# Editing a minibinder against a bacterial ribonuclease domain

The target is a ribonuclease domain-containing protein from Gammaproteobacteria.

Target sequence: AARAAGSDQRDGLPGFLPAEARQTIALIQHGGPFPHRQDGTTFGNREQRLPQRPRGYYREYTVDTPGASNRGARRIITGGDPPQAWYYTDDHYDSFRSFTVPAPGERP

Starting binder sequence: QPITLDEAIQILRSIRFKGDNARTAQQIIQFLQRAKNGQLSNEQIRRRSFRQLYKLRDLSEAIEDSIGVTEEQVEQFIRDVERAIEEQRRRQQQ

Structure prediction before any mutation:
Amino acid sequence: AARAAGSDQRDGLPGFLPAEARQTIALIQHGGPFPHRQDGTTFGNREQRLPQRPRGYYREYTVDTPGASNRGARRIITGGDPPQAWYYTDDHYDSFRSFTVPAPGERP
Amino acid sequence: QPITLDEAIQILRSIRFKGDNARTAQQIIQFLQRAKNGQLSNEQIRRRSFRQLYKLRDLSEAIEDSIGVTEEQVEQFIRDVERAIEEQRRRQQQ
């Protein structure tokens, strides 16, 4: 069908993001608090699947996987501080899709 | 003293992981054993090692809970494993 199940794009975020990713984005823009101690730590990009940047440029955050007993495979990676680049993976860092995030606060 | 790959394997085997964590731990152990035994090329170690370290980091809470160590101690263990993997790779390249 033309209206695929998934996302509400009225918030300016792409349809491939699950609702849990939208929640994580809000936490990142708010500065936390985050549910996992790994959230907000440096992502090294050691497999070079993202553009090459100095160490410390990328940070990673857990995106909840409903029903999982562990952190699952979903992550958001940000680049820059404040974040200027955004990437999503649902396969545990094997591939990433880039996206943009609108400035916070319009029509709260 | 930095730990060896054999010591890392022994620590992981001493922990009874449950569910999906058990599968993840076994994947990591198998990788470390093959690397330790010279059964992986430098390219295989390079390509696969960061993925295994990501998996090991996902086990952090289970490791802390099972053997009663701190978050800092688990982070140090992960870095020690990374160093051991890199040392194996460098020795194979010489």

All structures and binding effects described here are computed with a model, not measured.

1. When Arg47 to Lys and Glu61 to Tyr are introduced into the starting binder, predicted binding is weakened. Both positions lie on helix 3, where Arg47 only grazes target Glu47 and Glu61 brushes target Arg37 and Gln38. The mutant cannot be placed reliably on the target, and such light contacts do not explain the loss. The starting design remains the current lead.

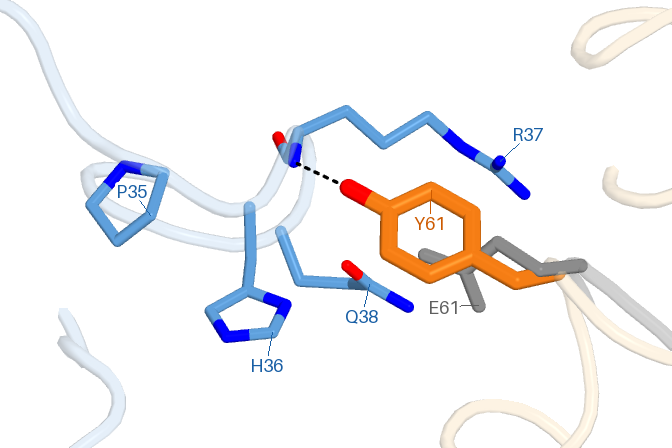
Binder Glu61 to Tyr, with the old side chain in gray, the new one in orange, and target Pro35, His36, Arg37 and Gln38 in blue. Each close-up shows one of several predicted models, with close polar atoms joined by dashes; the text goes by what most predictions agree on, which may be fewer bonds.

2. For this binder, Arg51 to His with Asp58 to Glu is predicted to hinder binding severely. On helix 3 of the current lead, Arg51 forms a salt bridge with target Asp94, while Asp58 pairs with target Arg71 and Arg75 and hydrogen-bonds to target His92. The mutant has no dependable bound structure. Histidine gives up most of the positive charge, and glutamate may reach too far for the arginine site, so either edit could be responsible. Neither is kept.

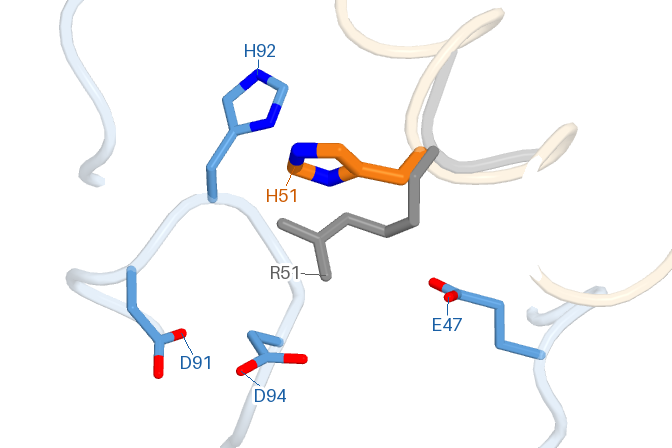
Binder Arg51 to His, overlaid on the earlier pose, near target Glu47, His92 and Asp94.

3. Asp58 to His and Glu61 to Gly, when placed in the current lead, shift computed binding very unfavorably. The carboxylate facing target Arg71 and Arg75 is gone, and no clear binding mode emerges. Lost charge pairing is a plausible cause, although glycine may also loosen helix 3. The mutant is set aside.

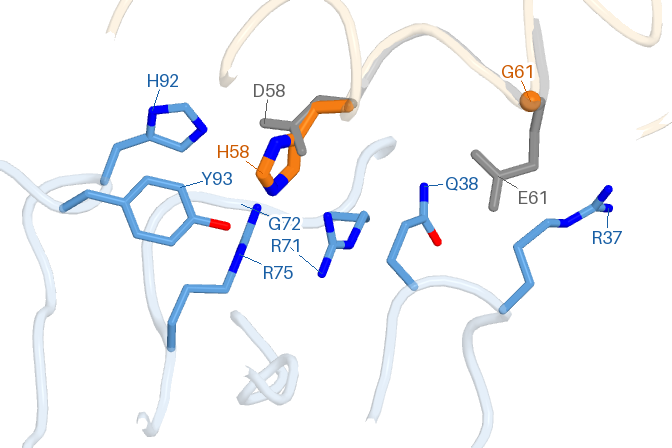
Binder Asp58 to His and Glu61 to Gly, overlaid on the earlier pose, with target Arg37, Gln38, Arg71, Arg75 and His92.

4. For the mutant carrying Tyr54 to Asp and Glu71 to Gln, modelled binding is far worse. Tyr54 on helix 3 rests against target Phe43 and Tyr93, and Glu71 on helix 4 forms a salt bridge with target Arg37. A small, charged aspartate probably suits that aromatic patch poorly, but the mutant's placement is uncertain and the two effects cannot be separated. The current lead stands.

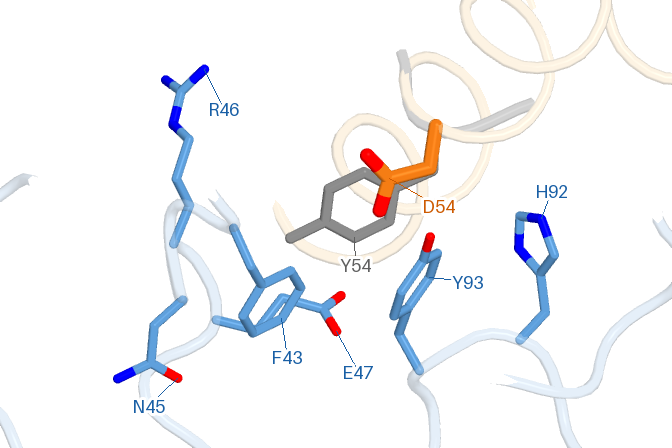
Binder Tyr54 to Asp beside target Phe43, Glu47 and Tyr93.

5. Tyr54 to Trp is predicted to be highly unfavorable for binding. This edit alone leaves the binder without a convincing fit, so being aromatic is not enough at this position. The larger indole presumably cannot occupy the space that tyrosine fills against target Phe43 and Tyr93. Tyrosine is retained.

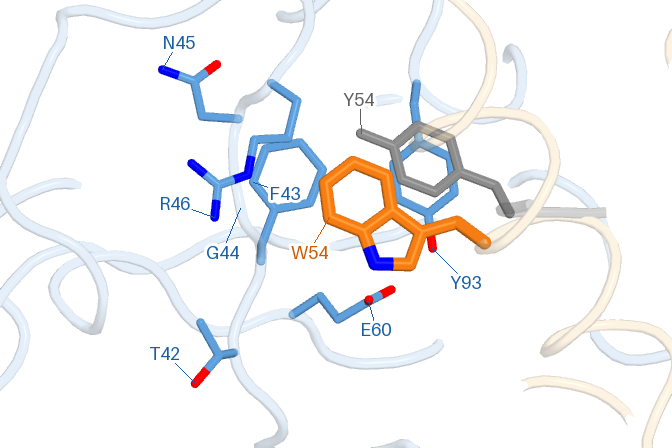
Binder Tyr54 to Trp among target Phe43, Arg46, Glu60 and Tyr93.

6. The mutant with Phe50 to His and Glu61 to Asp is set against the current lead, and its computed binding is far inferior. Phe50 on helix 3 lies against target Arg46 and Glu47. Histidine puts a more polar ring there, while aspartate shortens the acid near target Arg37 and is less favorable in a helix. Without a trustworthy complex the cause stays open, and both edits are dropped.

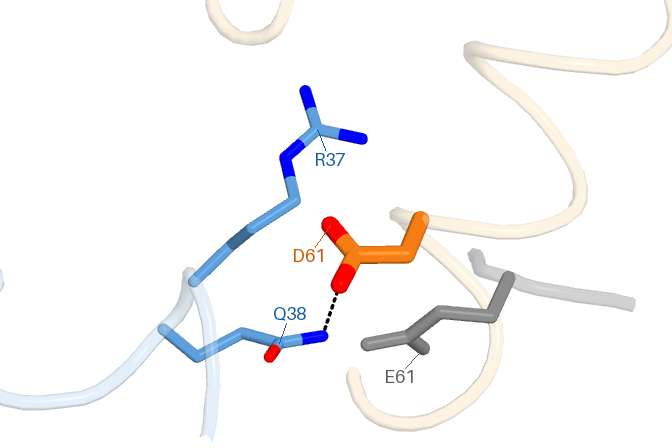
Binder Glu61 to Asp next to target Arg37 and Gln38.

7. When Tyr54 to Phe and Glu82 to Asn are introduced into the current lead, predicted binding is greatly weakened. The first edit removes the hydroxyl from the ring beside target Phe43 and Tyr93. The second removes the helix 4 charge that pairs with target Arg46. Either loss might matter, and the mutant has no settled position from which to judge. It is not carried forward.

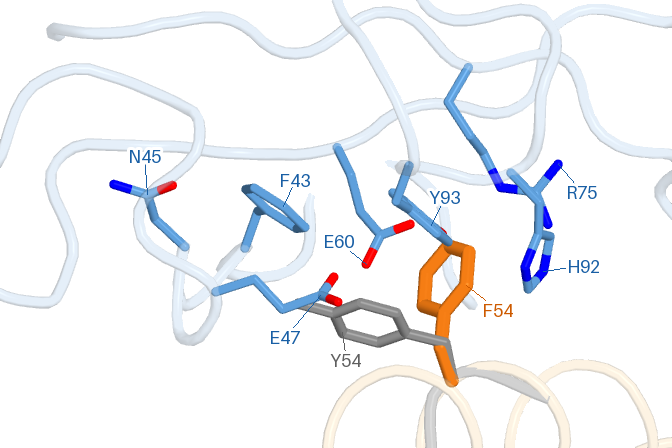
Binder Tyr54 to Phe, overlaid on the earlier pose, with target Phe43, Glu47 and Tyr93.

8. For this binder, Glu71 to Met is predicted to help binding. Methionine gives up the salt bridge with target Arg37 but still lies against that residue, whose side chain offers a hydrocarbon stem as well as a charge. Elsewhere, binder Arg51 trades packing against target Glu47 for a salt bridge with it, binder Tyr54 hydrogen-bonds to the same glutamate, and binder Asp58 gains a backbone hydrogen bond to target Gln38. The benefit may come from nonpolar packing, from a better seating of helix 3, or from both. This mutant becomes the current lead.

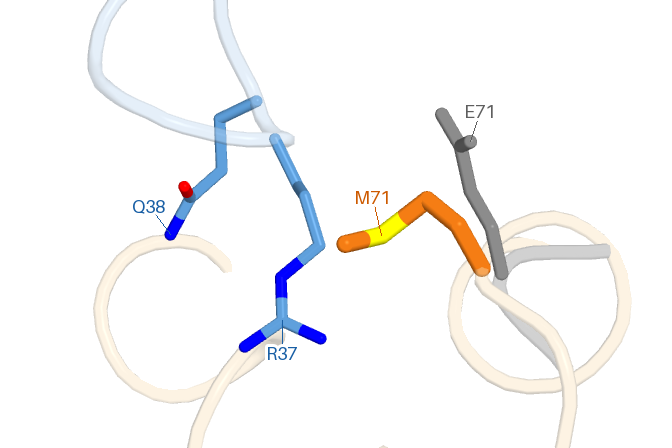
Binder Glu71 to Met near target Arg37 and Gln38, with the old binder overlaid on the new pose.

9. Phe50 to Trp and Arg51 to Tyr, when placed in the current lead, shift modelled binding sharply for the worse. Tryptophan adds bulk beside target Arg46 and Glu47, and tyrosine cannot reproduce the salt bridge from binder Arg51 to target Glu47. Crowding and lost charge are both possible explanations, though the mutant's contacts cannot be assigned. The current lead is unchanged.

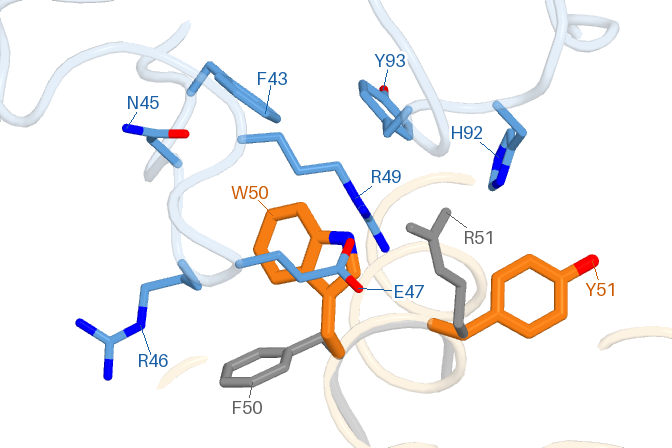
Binder Phe50 to Trp and Arg51 to Tyr, overlaid on the earlier pose, with target Arg46, Glu47, Arg49 and His92.

10. For the mutant combining Arg51 to Lys and Asp58 to Gln, predicted binding is much worse. Lysine preserves the positive charge near target Glu47, whereas neutral glutamine cannot form salt bridges with target Arg71 and Arg75. Chemistry thus casts more suspicion on position 58, but this pair does not isolate it and gives no reliable complex. Both edits are discarded.

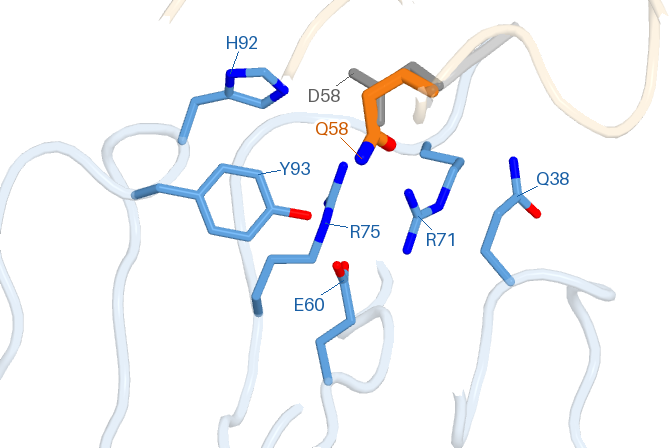
Binder Asp58 to Gln, overlaid on the earlier pose, facing target Gln38, Arg71, Arg75 and His92.

11. Tyr54 to Met together with Glu61 to Gln is strongly unfavorable for computed binding. In the current lead, Tyr54 nestles among target Phe43, Glu47 and Tyr93, and Glu61 now forms a salt bridge with target Arg37 and hydrogen-bonds to its backbone. The edits remove a ring, a hydroxyl and a charge, any of which could account for the poorly defined binding mode. Neither is adopted.

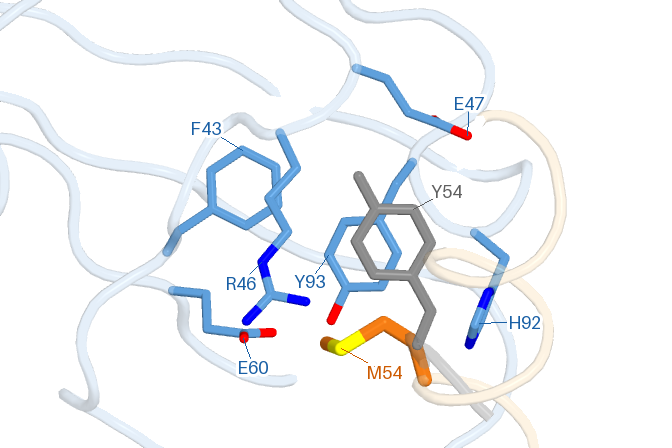
Binder Tyr54 to Met beside target Phe43, Glu47 and Tyr93.

12. The Asp58 to Phe mutant is compared with the current lead, and its predicted binding is far inferior. A bulky, nonpolar ring replaces the small acid held by target Arg71, Arg75 and His92, and no credible complex results. Because the edit stands alone, it shows that position 58 is sensitive in itself, probably because this positively charged site needs a compact counter-charge. Aspartate stays.

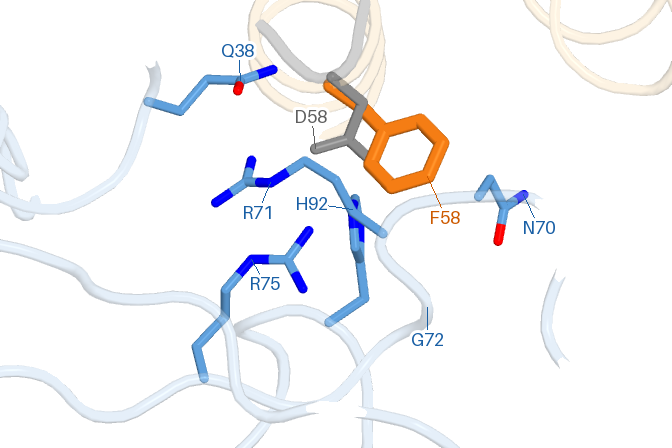
Binder Asp58 to Phe, overlaid on the earlier pose, with target Arg71, Arg75 and His92.

13. When Arg57 to Lys and Arg79 to Glu are introduced into the current lead, predicted binding is improved. On helix 3, Lys57 preserves the salt bridge with target Glu60 and the hydrogen bonds to target Gln38, Thr41 and the Thr42 backbone, and it also leans on Gln38. On helix 4, where Arg79 has no steady partner, Glu79 forms a salt bridge with target Arg55. Binder Leu53 now touches target Arg46, and the hydrogen bond from binder Tyr54 moves from target Glu47 to the Arg46 backbone. The new charge pair is an appealing explanation, but neither edit is tested alone. The double mutant becomes the current lead.

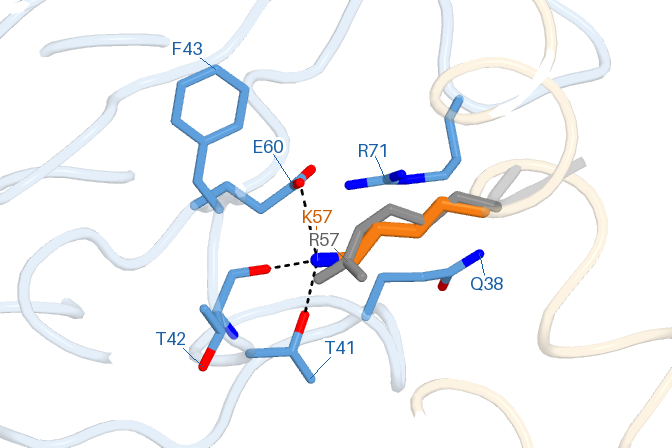
Binder Arg57 to Lys among target Gln38, Thr41, Thr42 and Glu60.

14. For this binder, Asp20 to Leu with Met71 to Leu hinders modelled binding. On helix 2, Asp20 hydrogen-bonds to target Ser69 and Asn70, while Leu20 merely rests against Asn70. Leu71 only skims target Arg37 and Thr41, perhaps because the branched side chain lacks methionine's reach. Binder Tyr54 also loses its hydrogen bond to the target Arg46 backbone. Both edits may contribute, and neither is kept.

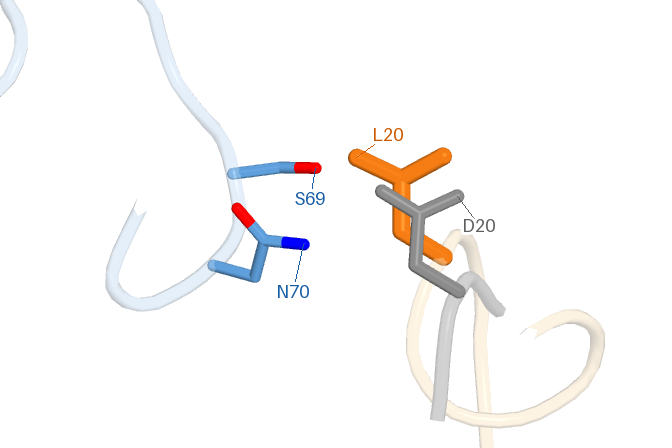
Binder Asp20 to Leu beside target Ser69 and Asn70.

15. Arg51 to Lys, when placed in the current lead, leaves predicted binding about where it was. Arginine pairs with target Glu47 and hydrogen-bonds to the target His92 backbone, whereas lysine just grazes target Asp94. Binder Tyr54 also loses its packing against target Glu47. The lost contacts do not explain the tie, although relief of repulsion from target Arg49 might offset them. The result points to Asp58 to Gln as the likelier problem in mutant 10, albeit in a different background. The current lead keeps arginine.

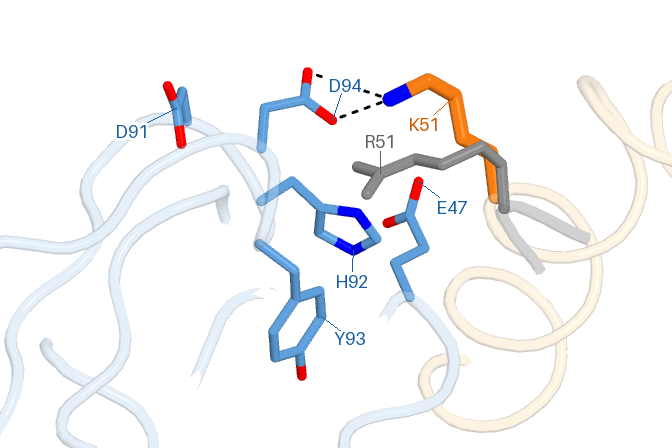
Binder Arg51 to Lys near target Glu47, His92 and Asp94.

16. For the mutant with Lys55 to Gln and Asp58 to Leu, computed binding is far worse. Lys55 on helix 3 has only a glancing contact with target His92, while Asp58 hydrogen-bonds to that residue and pairs with target Arg71 and Arg75. The bound arrangement is unresolved, but loss of the acid would fit the earlier results at position 58. The current lead stands.

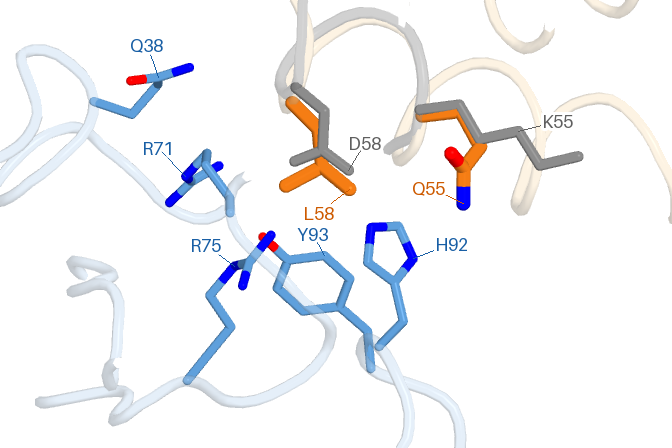
Binder Lys55 to Gln and Asp58 to Leu, overlaid on the earlier pose, with target Arg71, Arg75 and His92.

17. Lys57 to Asn together with Asp58 to His is predicted to be very unfavorable for binding. These neighbors offer opposite charges to the target, lysine to its Glu60 and aspartate to its Arg71 and Arg75. Removing both presumably erases that complementarity, and the mutant finds no well-supported position. The edits are rejected.

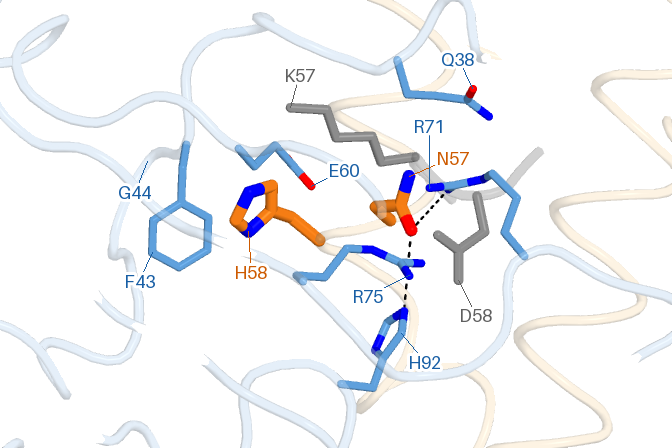
Binder Lys57 to Asn and Asp58 to His with target Gln38, Glu60, Arg71, Arg75 and His92.

18. The mutant carrying Phe50 to Ala and Met71 to Phe is set against the current lead, and its predicted binding is superior. Ala50 still touches target Arg46 and Glu47, so that contact needs no ring. Phe71 covers target Gln38 as well as Arg37, and its broad, flat face may suit this loop. The gain comes although binder Asp20 loses its hydrogen bond to target Asn70, and binder Glu61 and Asp65 lose salt bridges with target Arg37. The credit cannot be divided between the edits, and both are carried forward.

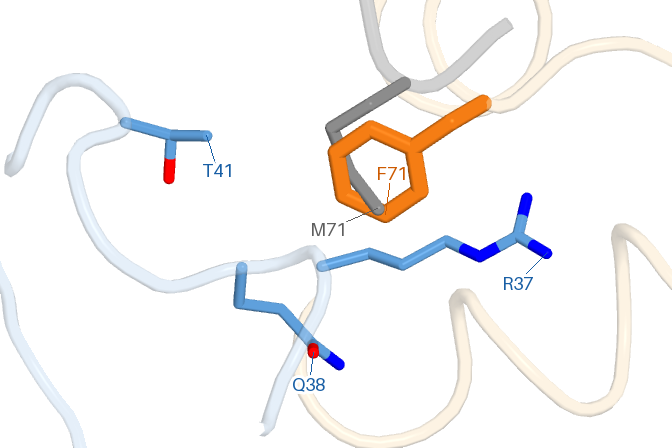
Binder Met71 to Phe beside target Arg37, Gln38 and Thr41.

The best design overall is mutant 18, which is predicted to bind far better than the start and has a confidently modelled interface. Its net edits are Phe50 to Ala, Arg57 to Lys, Glu71 to Phe and Arg79 to Glu.

Final binder sequence: QPITLDEAIQILRSIRFKGDNARTAQQIIQFLQRAKNGQLSNEQIRRRSARQLYKLKDLSEAIEDSIGVTFEQVEQFIEDVERAIEEQRRRQQQ

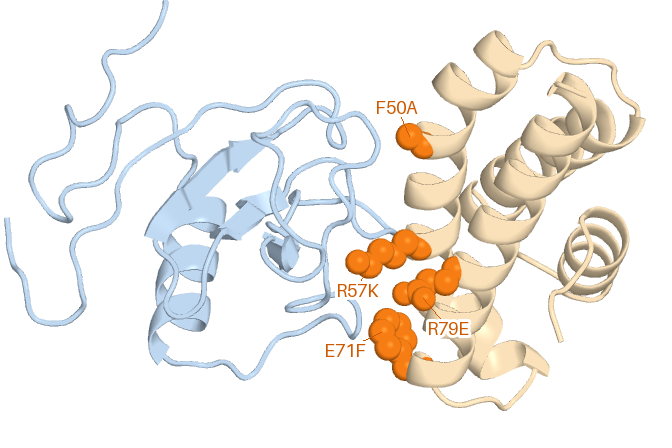
The final complex, with the target in pale blue, the binder in pale orange, and side chains that differ from the start as orange spheres.

The predictions favor an interface centered on binder helix 3, with a short acid, Asp58, facing target Arg71, Arg75 and His92, and with Tyr54 set against target Phe43 and Tyr93 while hydrogen-bonding to the target Arg46 backbone. Around these, they favor a positive side chain at position 57 for target Glu60, accept arginine or lysine at 51, and allow a residue as small as alanine at 50. On helix 4, they favor methionine or phenylalanine at 71 against target Arg37, and the best design has acids at 79 and 82 opposite target Arg55 and Arg46. Binder Glu61 and Glu64 add polar contacts with target Arg37.

The edits to avoid are chiefly replacements of binder Asp58 and Tyr54. Every mutant altered at either position is predicted to bind far worse, even with conservative substitutions, although only Asp58 to Phe and Tyr54 to Trp are tested alone. Paired edits give weaker reasons for caution about replacing binder Glu61 or Glu82, putting histidine or tryptophan at 50, or putting leucine at 20 or 71.